Target, a cold-shock DNA-binding domain protein: MFKNTVLKMGRVKWYDQAEGYGVISPVDGSDEIYVSRRAIANTKNKSLNEGQNVEFSIYRSSHGLSAADVIAF

Starting design, an antibody Fv: VH: EVQLVQSGAEVKKPGSSVKVSCKASGYTFSSYRMSWVRQAPGQGLEWMGEILIAYDITYYAQKFQGRVTITADESTSTAYMELSSLRSEDTAVYYCARYDLSRMSFQYWGQGTLVTVSS VL: NFMLTQPHSVSESPGKTVTISCTRSSGSFSRLFIQWYQQRPGSAPTTVIYRGNKRPSGVPDRFSGSIDSSSNSASLTISGLKTEDEADYYCQSKDPSIRNYVFGGGTKLTVL

Modelled complex:
């Protein structure tokens, strides 16, 4: 697992609660980042809404890049 | 408007390499990953690999690992795919395609580059 | 890790409805990761359905996508069939746990 301690700011482009997946647009203009329910740090509902500002780190695995430790404001 | 314009057709001998270019315009080049997809004559679409340009990270399909190299030059907004040790079965149209993670789809495609491998 | 199987060809008359199937060999479909592309002869593919059932701007609403989890398959349905719909159609998927993008083998649609 790739550790990335650099925190990024972004905005939720969309999140599908039924499927448990979504996309975050980083504010620095870098490539959009995939987010899963598991990555959301909120303990209740584990959900995001379109337009929410988020803080996140990048999680790299053998399967690609995703957001980790996602905190919605 | 988004455009992906690829280099022209090539005829290559077995054992050689080919490098195809894909010049992007109409969007922020580093904000989207770029994939390469090929299509042999009369056959379907086959994903070869991608580059996450902002991160300079590449992923290759297992079939092509070791033979394909995908790169990008941000200063010219151009992606490249190089395929080495060419064989006759590598004869195909090679496409660059911009993957849109938000749509989870290959939203824009280049016009394709025919690479013919013959002796 | 998985294959997507499509019928080799389908045909139907103008004005009628056709359904093209896409069956996953292993694992479950997520509708978010099912896309459909149309490819006319001599042209690059174009997206007609993304994220299971969404249409890009300019794609008529007679194109629709669906998933049947009981048969582990996705479908592209084209109603009010027109001669201009004659093309090859590819489904495509990705498992979020793998880096590989998988295309179906393609279906040639003939409008008789």
């Amino acid at each position: 697992m790739f550790k990335n301690t650099v925190l990024k700011m972004g905005r939720v482009k969309w999140y599908d609660q039924a499927e448990g997946y979504g996309v975050i647009s980083p504010v620095d203009g870098s490539d959009e980042i995939y987010v899963s329910r598991r990555a959301i740090a909120n303990t209740k509902n584990k959900s995001l809404n379109e337009g929410q500002n988020v803080e996140f780190s990048i999680y790299r695995s053998s399967h690609g890049l995703s957001a980790a430790d996602v905190i919605a404001f | 408007e988004v455009q992906l314009v690829q280099s022209g057709a090539e005829v290559k001998k077995p054992g050689s390499s080919v490098k195809v270019s894909c010049k992007a315009s109409g969007y922020t080049f580093s904000s989207y990953r770029m994939s390469w997809v090929r299509q042999a004559p009369g056959q379907g679409l086959e994903w070869m690999g991608e580059i996450l340009i902002a991160y300079d990270i590449t992923y290759y399909a297992q079939k092509f690992q070791g033979r394909v190299t995908i790169t990008a030059d941000e200063s010219t907004s151009t992606a490249y795919m190089e395929l080495s040790s060419l064989r006759s079965e590598d004869t195909a149209v090679y496409y660059c395609a911009r993957y849109d993670l938000s749509r989870m789809s290959f939203q824009y495609w280049g016009q394709g580059t025919l690479v013919t491998v013959s002796s | 890790n998985f294959m997507l199987t499509q019928p080799h060809s389908v045909s139907e008359s103008p004005g009628k409805t056709v359904t093209i199937s896409c069956t996953r060999s292993s694992g479950s479909f997520s509708r978010l990761f099912i896309q459909w592309y149309q490819q006319r002869p001599g042209s690059a593919p174009t997206t007609v359905i993304y994220r299971g059932n969404k249409r890009p701007s300019g794609v008529p609403d007679r194109f629709s996508g669906s998933i049947d989890s009981s048969s582990n398959s996705a479908s592209l349905t084209i109603s009010g069939l027109k001669t201009e719909d004659e093309a090859d159609y590819y489904c495509q998927s990705k498992d979020p746990s793998i880096r590989n993008y998988v295309f179906g083998g393609g279906t040639k649609l003939t409008v008789l």

The site was a face of the target built mostly from strands, where Trp14, Tyr21, Val23 and Tyr34 formed an aromatic and nonpolar patch. Around it lay the target's acidic Asp16, Glu19, Asp31 and Glu32, and a hairpin running through Arg60, Ser62, His63, Gly64 and Leu65. Antibody residues are marked HC for the heavy chain and LC for the light chain, and are numbered sequentially along each. All structures and changes in binding came from computation, not from measurement.

In the starting design, CDR-H3 and CDR-L1 covered the aromatic patch, while CDR-H2 and CDR-L3 met the hairpin. HC Arg33 formed a salt bridge with target Asp31, and LC Arg31 paired with target Asp16 and Glu19. This design served as the first lead, and each mutant was made from the current lead and compared with it.

The first mutation, LC Lys94Leu, replaced a CDR-L3 lysine that had no lasting contact with the target. The predicted direction of binding was steeply downward. The mutant could not be placed on the target with confidence, and the lead was kept. Direct contacts did not explain the loss, though the lysine may have helped hold the loop in shape.

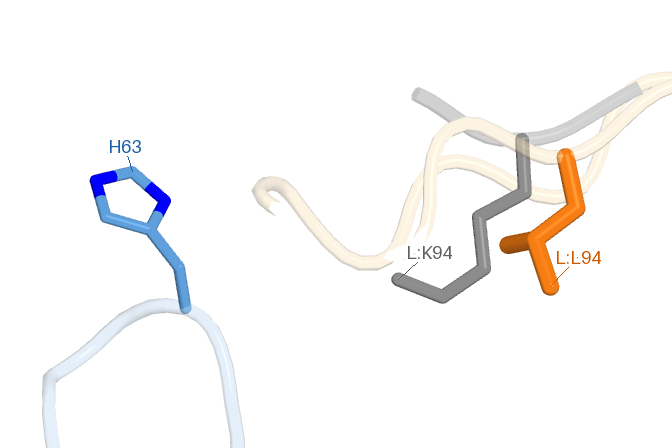
LC Lys94Leu is shown near target His63, with the old side chain in gray, the new one in orange and the target in blue. Only one of the repeated predictions is pictured each time, with dashes for its possible hydrogen bonds; the text counts only contacts that most of the models share.

HC Leu101Trp enlarged a CDR-H3 residue that rested against target Val23, Glu32, Ile33 and Tyr34. If this mutation was made, binding was expected to be far poorer. No reliable arrangement of the complex emerged. Leucine probably fitted this nonpolar spot closely, leaving too little room for a broad, rigid indole ring.

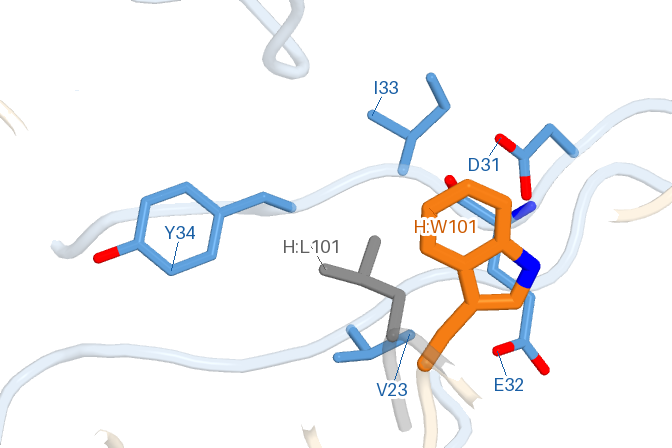
HC Leu101Trp is overlaid on the earlier design's pose, among target Val23, Asp31, Glu32, Ile33 and Tyr34.

HC Arg103Lys exchanged one positive side chain for another at a CDR-H3 position with no regular partner on the target. Computationally, this mutant bound comparably to the current lead. Lysine found no partner either, so the swap apparently left the interface undisturbed. With nothing gained, arginine stayed.

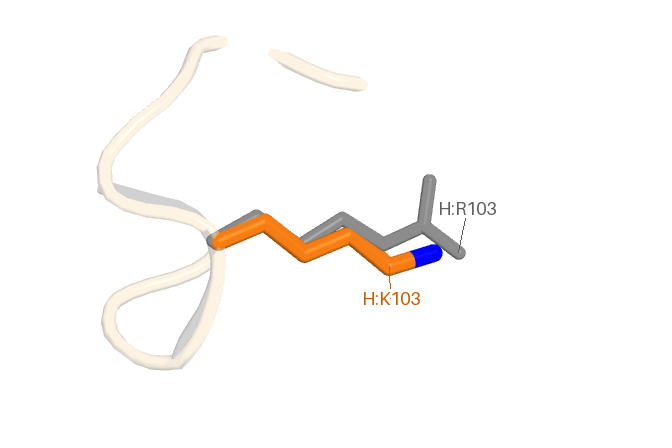
HC Arg103Lys is shown with no target residue near enough to be drawn.

LC Phe33Gly removed a CDR-L1 ring that lay against target Tyr21 and Tyr34. In this mutant, the modelled association was much weaker than in the current lead, and its geometry was uncertain. Glycine has no side chain to cover the tyrosines and also makes a backbone more flexible, so both lost packing and a looser loop may have contributed.

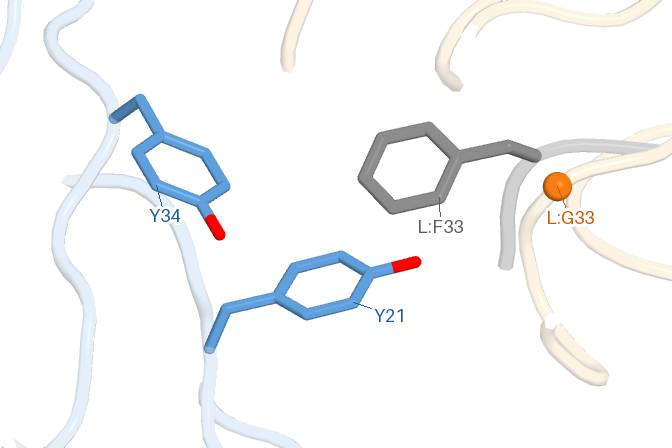
LC Phe33Gly is shown beside target Tyr21 and Tyr34.

LC Leu32Asp changed the neighbouring residue, which touched target Trp14, Asp16, Glu19 and Tyr21. When it was applied, the hold on the target was predicted to weaken greatly, and no dependable binding mode remained. Aspartate is close to leucine in shape, but it would have put a negative charge beside target acids while taking nonpolar cover from the rings, a likely double cost.

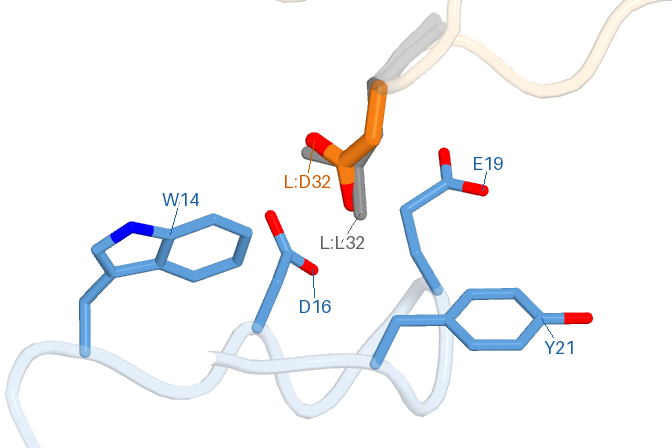
LC Leu32Asp is overlaid on the earlier design's pose, with target Trp14, Asp16, Glu19 and Tyr21.

HC Ile57Glu introduced an acid into CDR-H2, where isoleucine leaned on target Arg60 and Leu65. The net shift in predicted binding was essentially none. Glutamate formed a salt bridge with Arg60 but gave up the nonpolar packing. Charged groups must shed water to pair, and the new bridge probably just repaid what was lost. The mutation was not carried forward.

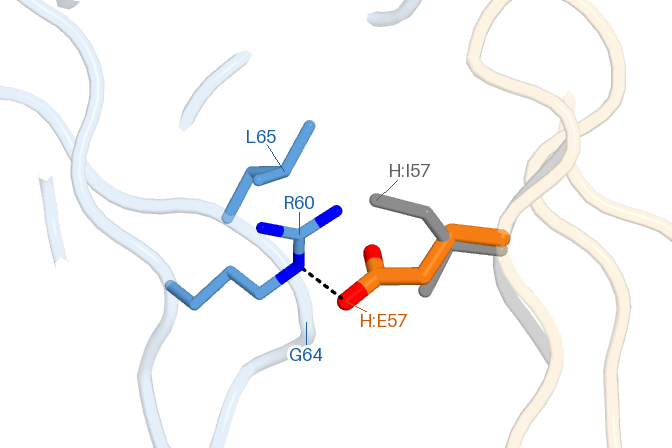
HC Ile57Glu is shown with target Arg60, Gly64 and Leu65.

LC Ser30Thr added a methyl group to a CDR-L1 serine that hydrogen-bonded to target Glu19. With this change, binding was forecast to be much poorer. The complex was too uncertain for new contacts to be read. Threonine keeps the hydroxyl, but its branch may have turned that group away from Glu19 or crowded the loop.

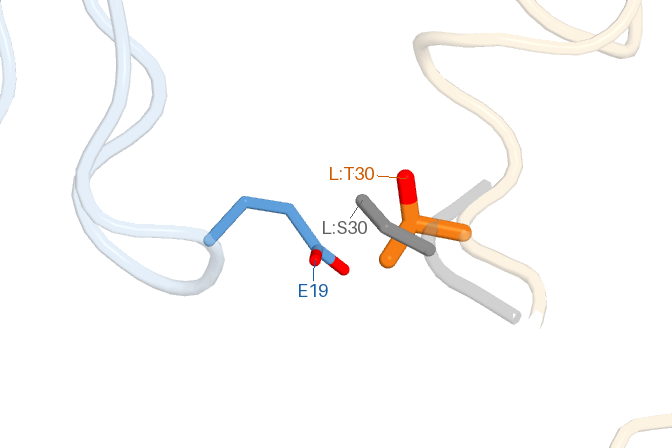
LC Ser30Thr is shown next to target Glu19.

LC Pro96Phe put an aromatic ring in place of a CDR-L3 proline that sat against target Tyr21. In the calculations, the mutant compared very unfavorably with the current lead and had no well-defined position on the target. Proline both restricts the backbone and offers a compact surface to an aromatic ring, and the bulkier phenylalanine probably could not reproduce that combination.

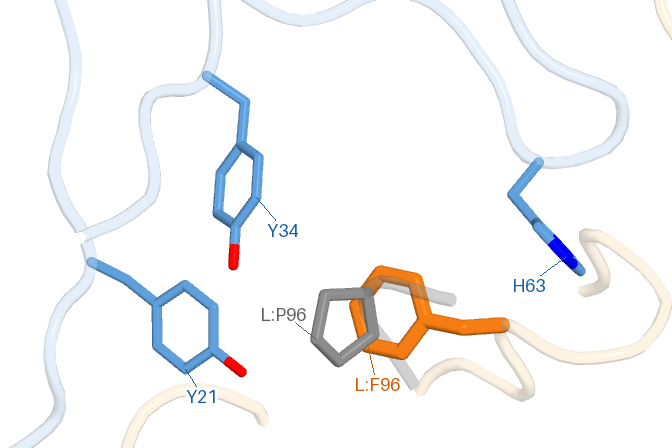
LC Pro96Phe is overlaid on the earlier design's pose, near target Tyr21, Tyr34 and His63.

LC Phe33Tyr returned to the ring that met target Tyr21 and Tyr34, this time adding a hydroxyl. Here the predicted bond with the target was far weaker than in the current lead. No trustworthy structure showed why, but the hydroxyl may have lacked room or a polar partner. Together with the glycine mutant, this suggested a need for a plain ring of phenylalanine's size.

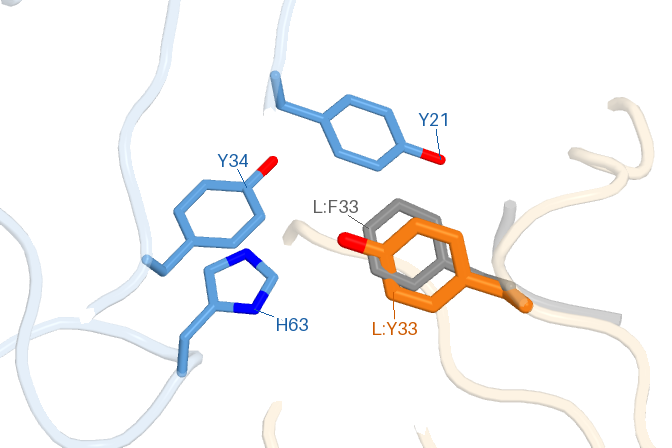
LC Phe33Tyr is shown with target Tyr21, Tyr34 and His63.

LC Arg99Pro replaced a CDR-L3 arginine that hydrogen-bonded to the backbone of target Ser62 and lay along target His63. With proline in place, binding was expected to persist about unchanged. Proline touched Ser62, HC Arg33 gained a hydrogen bond to the His63 backbone, HC Leu52 reached target Gly64, and LC Phe33 reached His63, while LC Pro96 left target Tyr21. These gains and losses seemed to cancel, and the lead stayed as it was.

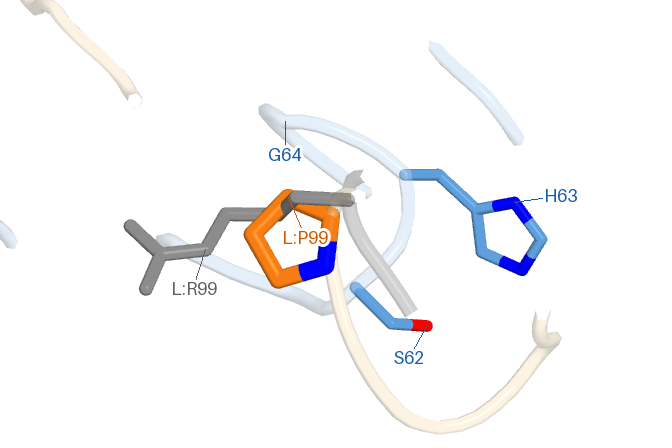
LC Arg99Pro is shown beside target Ser62, His63 and Gly64.

LC Ile98Met altered a CDR-L3 residue that only grazed target His63. The computed direction of binding was plainly downward, and the mutant's placement was unreliable. So faint a contact hardly accounted for the drop; branched isoleucine may have steadied the loop better than flexible methionine.

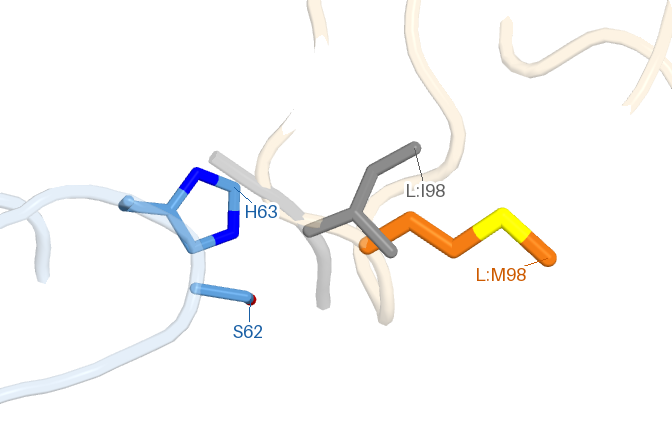
LC Ile98Met is shown near target Ser62 and His63.

HC Tyr55Phe took the hydroxyl from a CDR-H2 tyrosine that hydrogen-bonded to target Ser30 and nestled among target Ser30, Asp31, Ile58 and Leu65. If that group was removed, predicted binding became far poorer, with no convincing model of the complex. Since phenylalanine keeps the ring, the hydroxyl probably anchored this residue where a polar loop meets nonpolar side chains.

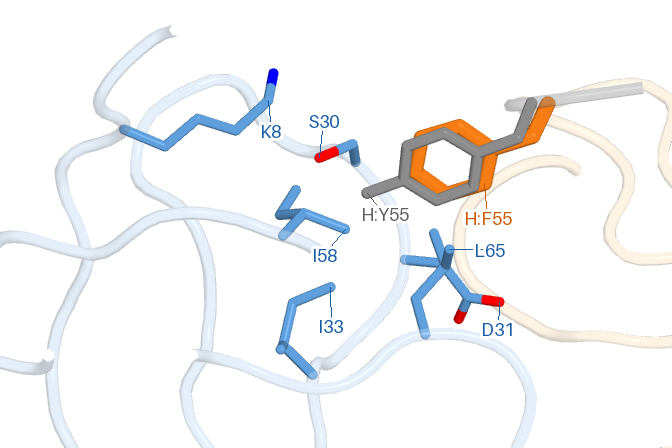
HC Tyr55Phe is shown among target Lys8, Ser30, Asp31, Ile33, Ile58 and Leu65.

HC Leu52Lys placed a positive charge at a CDR-H2 position that pressed against target Leu65. Computationally, the mutant bound much less favorably than the current lead, and its orientation was left in doubt. Leucine against leucine excludes water at little cost, whereas lysine would probably have had to bury its charge there.

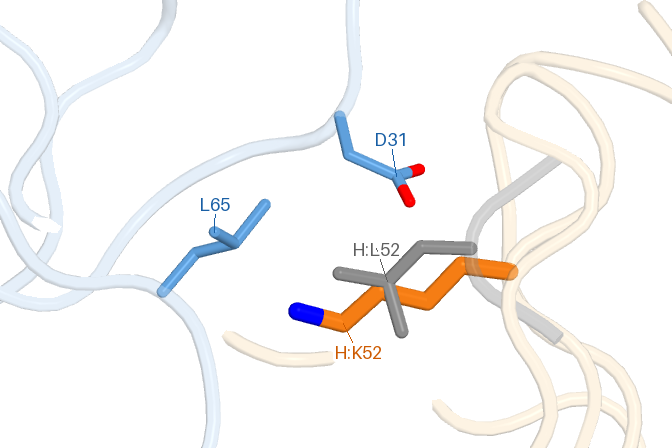
HC Leu52Lys is shown with target Asp31 and Leu65.

LC Ser97Leu put a larger, nonpolar side chain on a CDR-L3 residue that just brushed target His63. In this mutant, modelled binding was far weaker than in the current lead. No new contacts could be assigned with confidence, and the slight original one offered little explanation. Leucine may have crowded the turn or removed a polar interaction within the antibody.

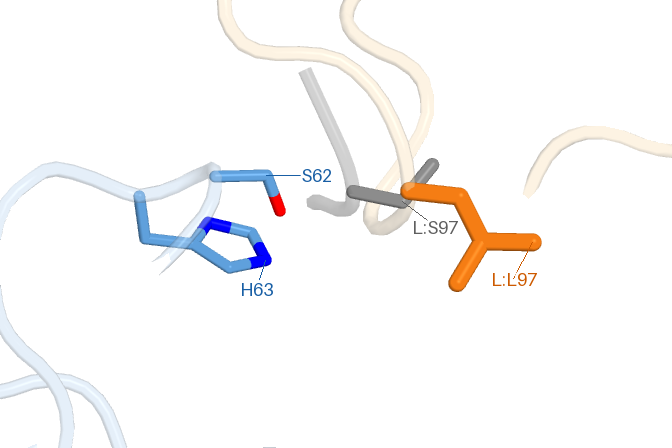
LC Ser97Leu is shown near target Ser62 and His63.

HC Ser31Ala trimmed a CDR-H1 serine that hydrogen-bonded to the backbone of target Gly29. When this mutation was applied, the interaction was predicted to weaken, and the bound structure became uncertain. Alanine has no hydroxyl to offer, so the loss of that hydrogen bond was the simplest reading.

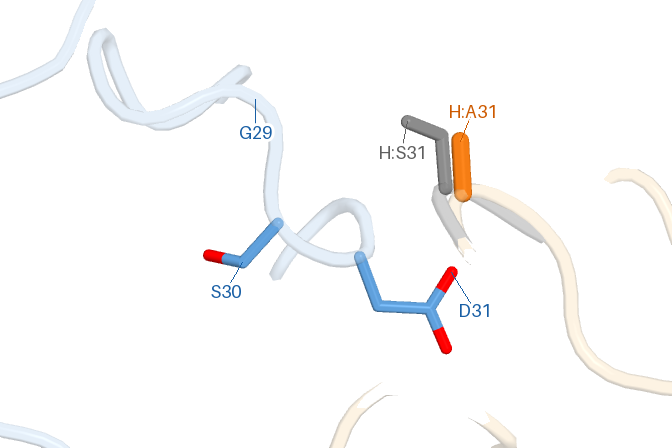
HC Ser31Ala is shown beside target Gly29, Ser30 and Asp31.

LC Ser97Gly removed the side chain of the serine that lightly touched target His63. Predicted binding moved sharply downward, again without a credible placement. With both a larger and a smaller residue faring badly, crowding alone could not be the explanation. Serine more likely supported the shape of CDR-L3, perhaps through its hydroxyl.

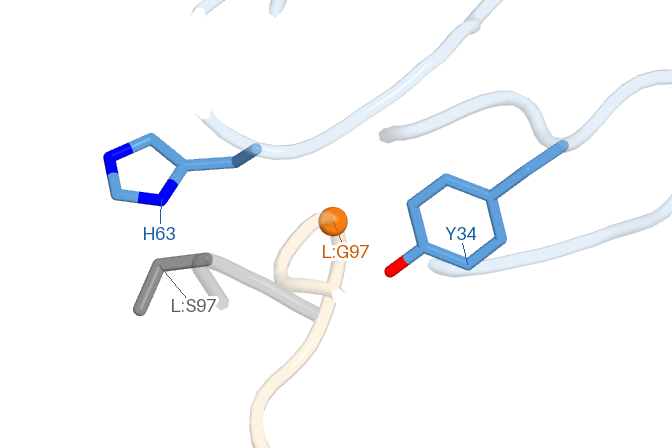
LC Ser97Gly is overlaid on the earlier design's pose, with target Tyr34 and His63.

LC Arg99Tyr substituted an aromatic ring for the arginine that bonded to the target's Ser62 backbone and rested on its His63. If this mutation was made, binding was expected to be far better, and the mutant became the current lead. Tyrosine gave up the hydrogen bond and lay against target His63 and Gly64. Elsewhere, HC Asp100, which had sat close to the like-charged target Glu32, no longer did so. A flat ring probably suited the histidine and the exposed backbone at glycine better than arginine or proline had, and the eased repulsion may also have helped.

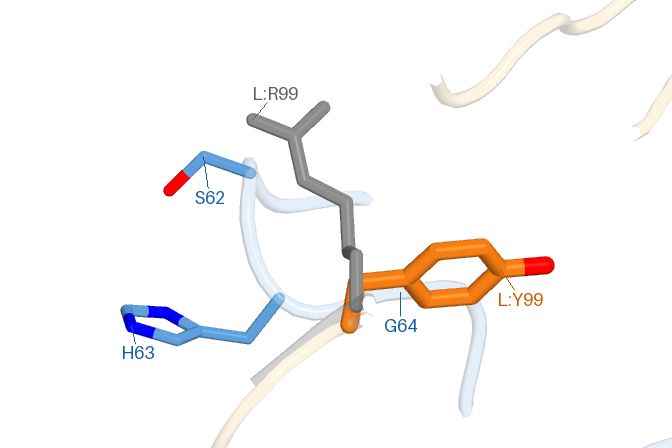
LC Arg99Tyr is shown with target Ser62, His63 and Gly64.

HC Asp100Val was added to the lead carrying LC Arg99Tyr, in which this CDR-H3 aspartate had no persistent target contact. Computationally, the mutant bound favorably compared with the current lead, and took its place. Valine itself only skimmed target Glu32, but HC Leu101, through its backbone, and HC Ser102 gained hydrogen bonds to that residue. HC Tyr55 lost its hydrogen bond to target Ser30, and HC Met104 drew away from target Tyr34. Removing a negative charge probably let the loop settle against this acidic stretch.

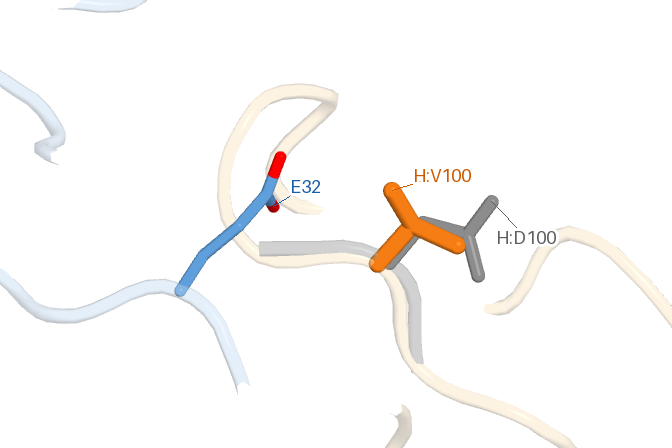
HC Asp100Val is shown next to target Glu32.

The best design overall was LC Arg99Tyr/HC Asp100Val, predicted to bind far better than the starting design and to form a confidently modelled interface. Its sequence was: VH: EVQLVQSGAEVKKPGSSVKVSCKASGYTFSSYRMSWVRQAPGQGLEWMGEILIAYDITYYAQKFQGRVTITADESTSTAYMELSSLRSEDTAVYYCARYVLSRMSFQYWGQGTLVTVSS VL: NFMLTQPHSVSESPGKTVTISCTRSSGSFSRLFIQWYQQRPGSAPTTVIYRGNKRPSGVPDRFSGSIDSSSNSASLTISGLKTEDEADYYCQSKDPSIYNYVFGGGTKLTVL

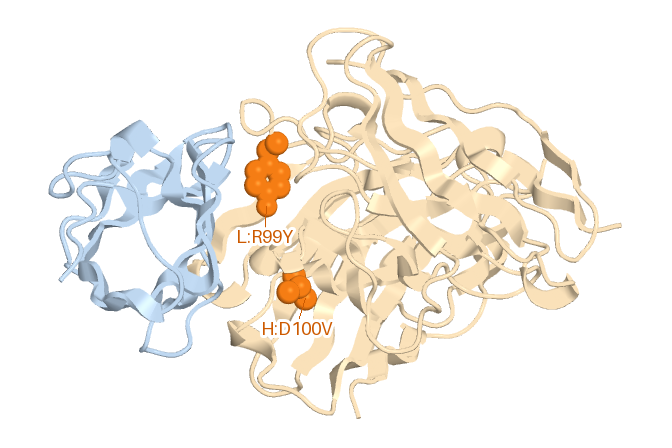
The whole final complex is shown with the target in pale blue, the antibody in pale orange and the side chains of LC Arg99Tyr/HC Asp100Val as orange spheres.

Overall, the predictions favored a binder that covered the target's aromatic patch with closely fitted nonpolar side chains: HC Leu101 on Val23, Ile33 and Tyr34, LC Leu32 on Trp14 and Tyr21, and LC Phe33 on Tyr21. At the target's hairpin, they favored tyrosine at LC 99 against His63 and Gly64, and leucine at HC 52 against Leu65. Near target Glu32, a neutral valine at HC 100 was preferred to an acid.

Around this core, the models favored keeping the hydrogen-bonding residues HC Ser31, LC Ser30 and HC Tyr55, the last of which bonded to the backbone of target Asp31 in the final design. HC Arg33 and LC Arg31 kept their salt bridges to the target's acids, although no mutant tested them. HC 57 tolerated glutamate and HC 103 tolerated lysine, without benefit.

The predictions argued against placing charge at LC 32 or HC 52, adding bulk at HC 101, or changing the ring at LC 33. They also favored leaving LC Lys94, Pro96, Ser97 and Ile98 alone, even though most of these scarcely met the target. Neither a sparse contact nor a conservative substitution made a mutation safe: one methyl or hydroxyl, added or removed, could be enough to lower predicted binding sharply.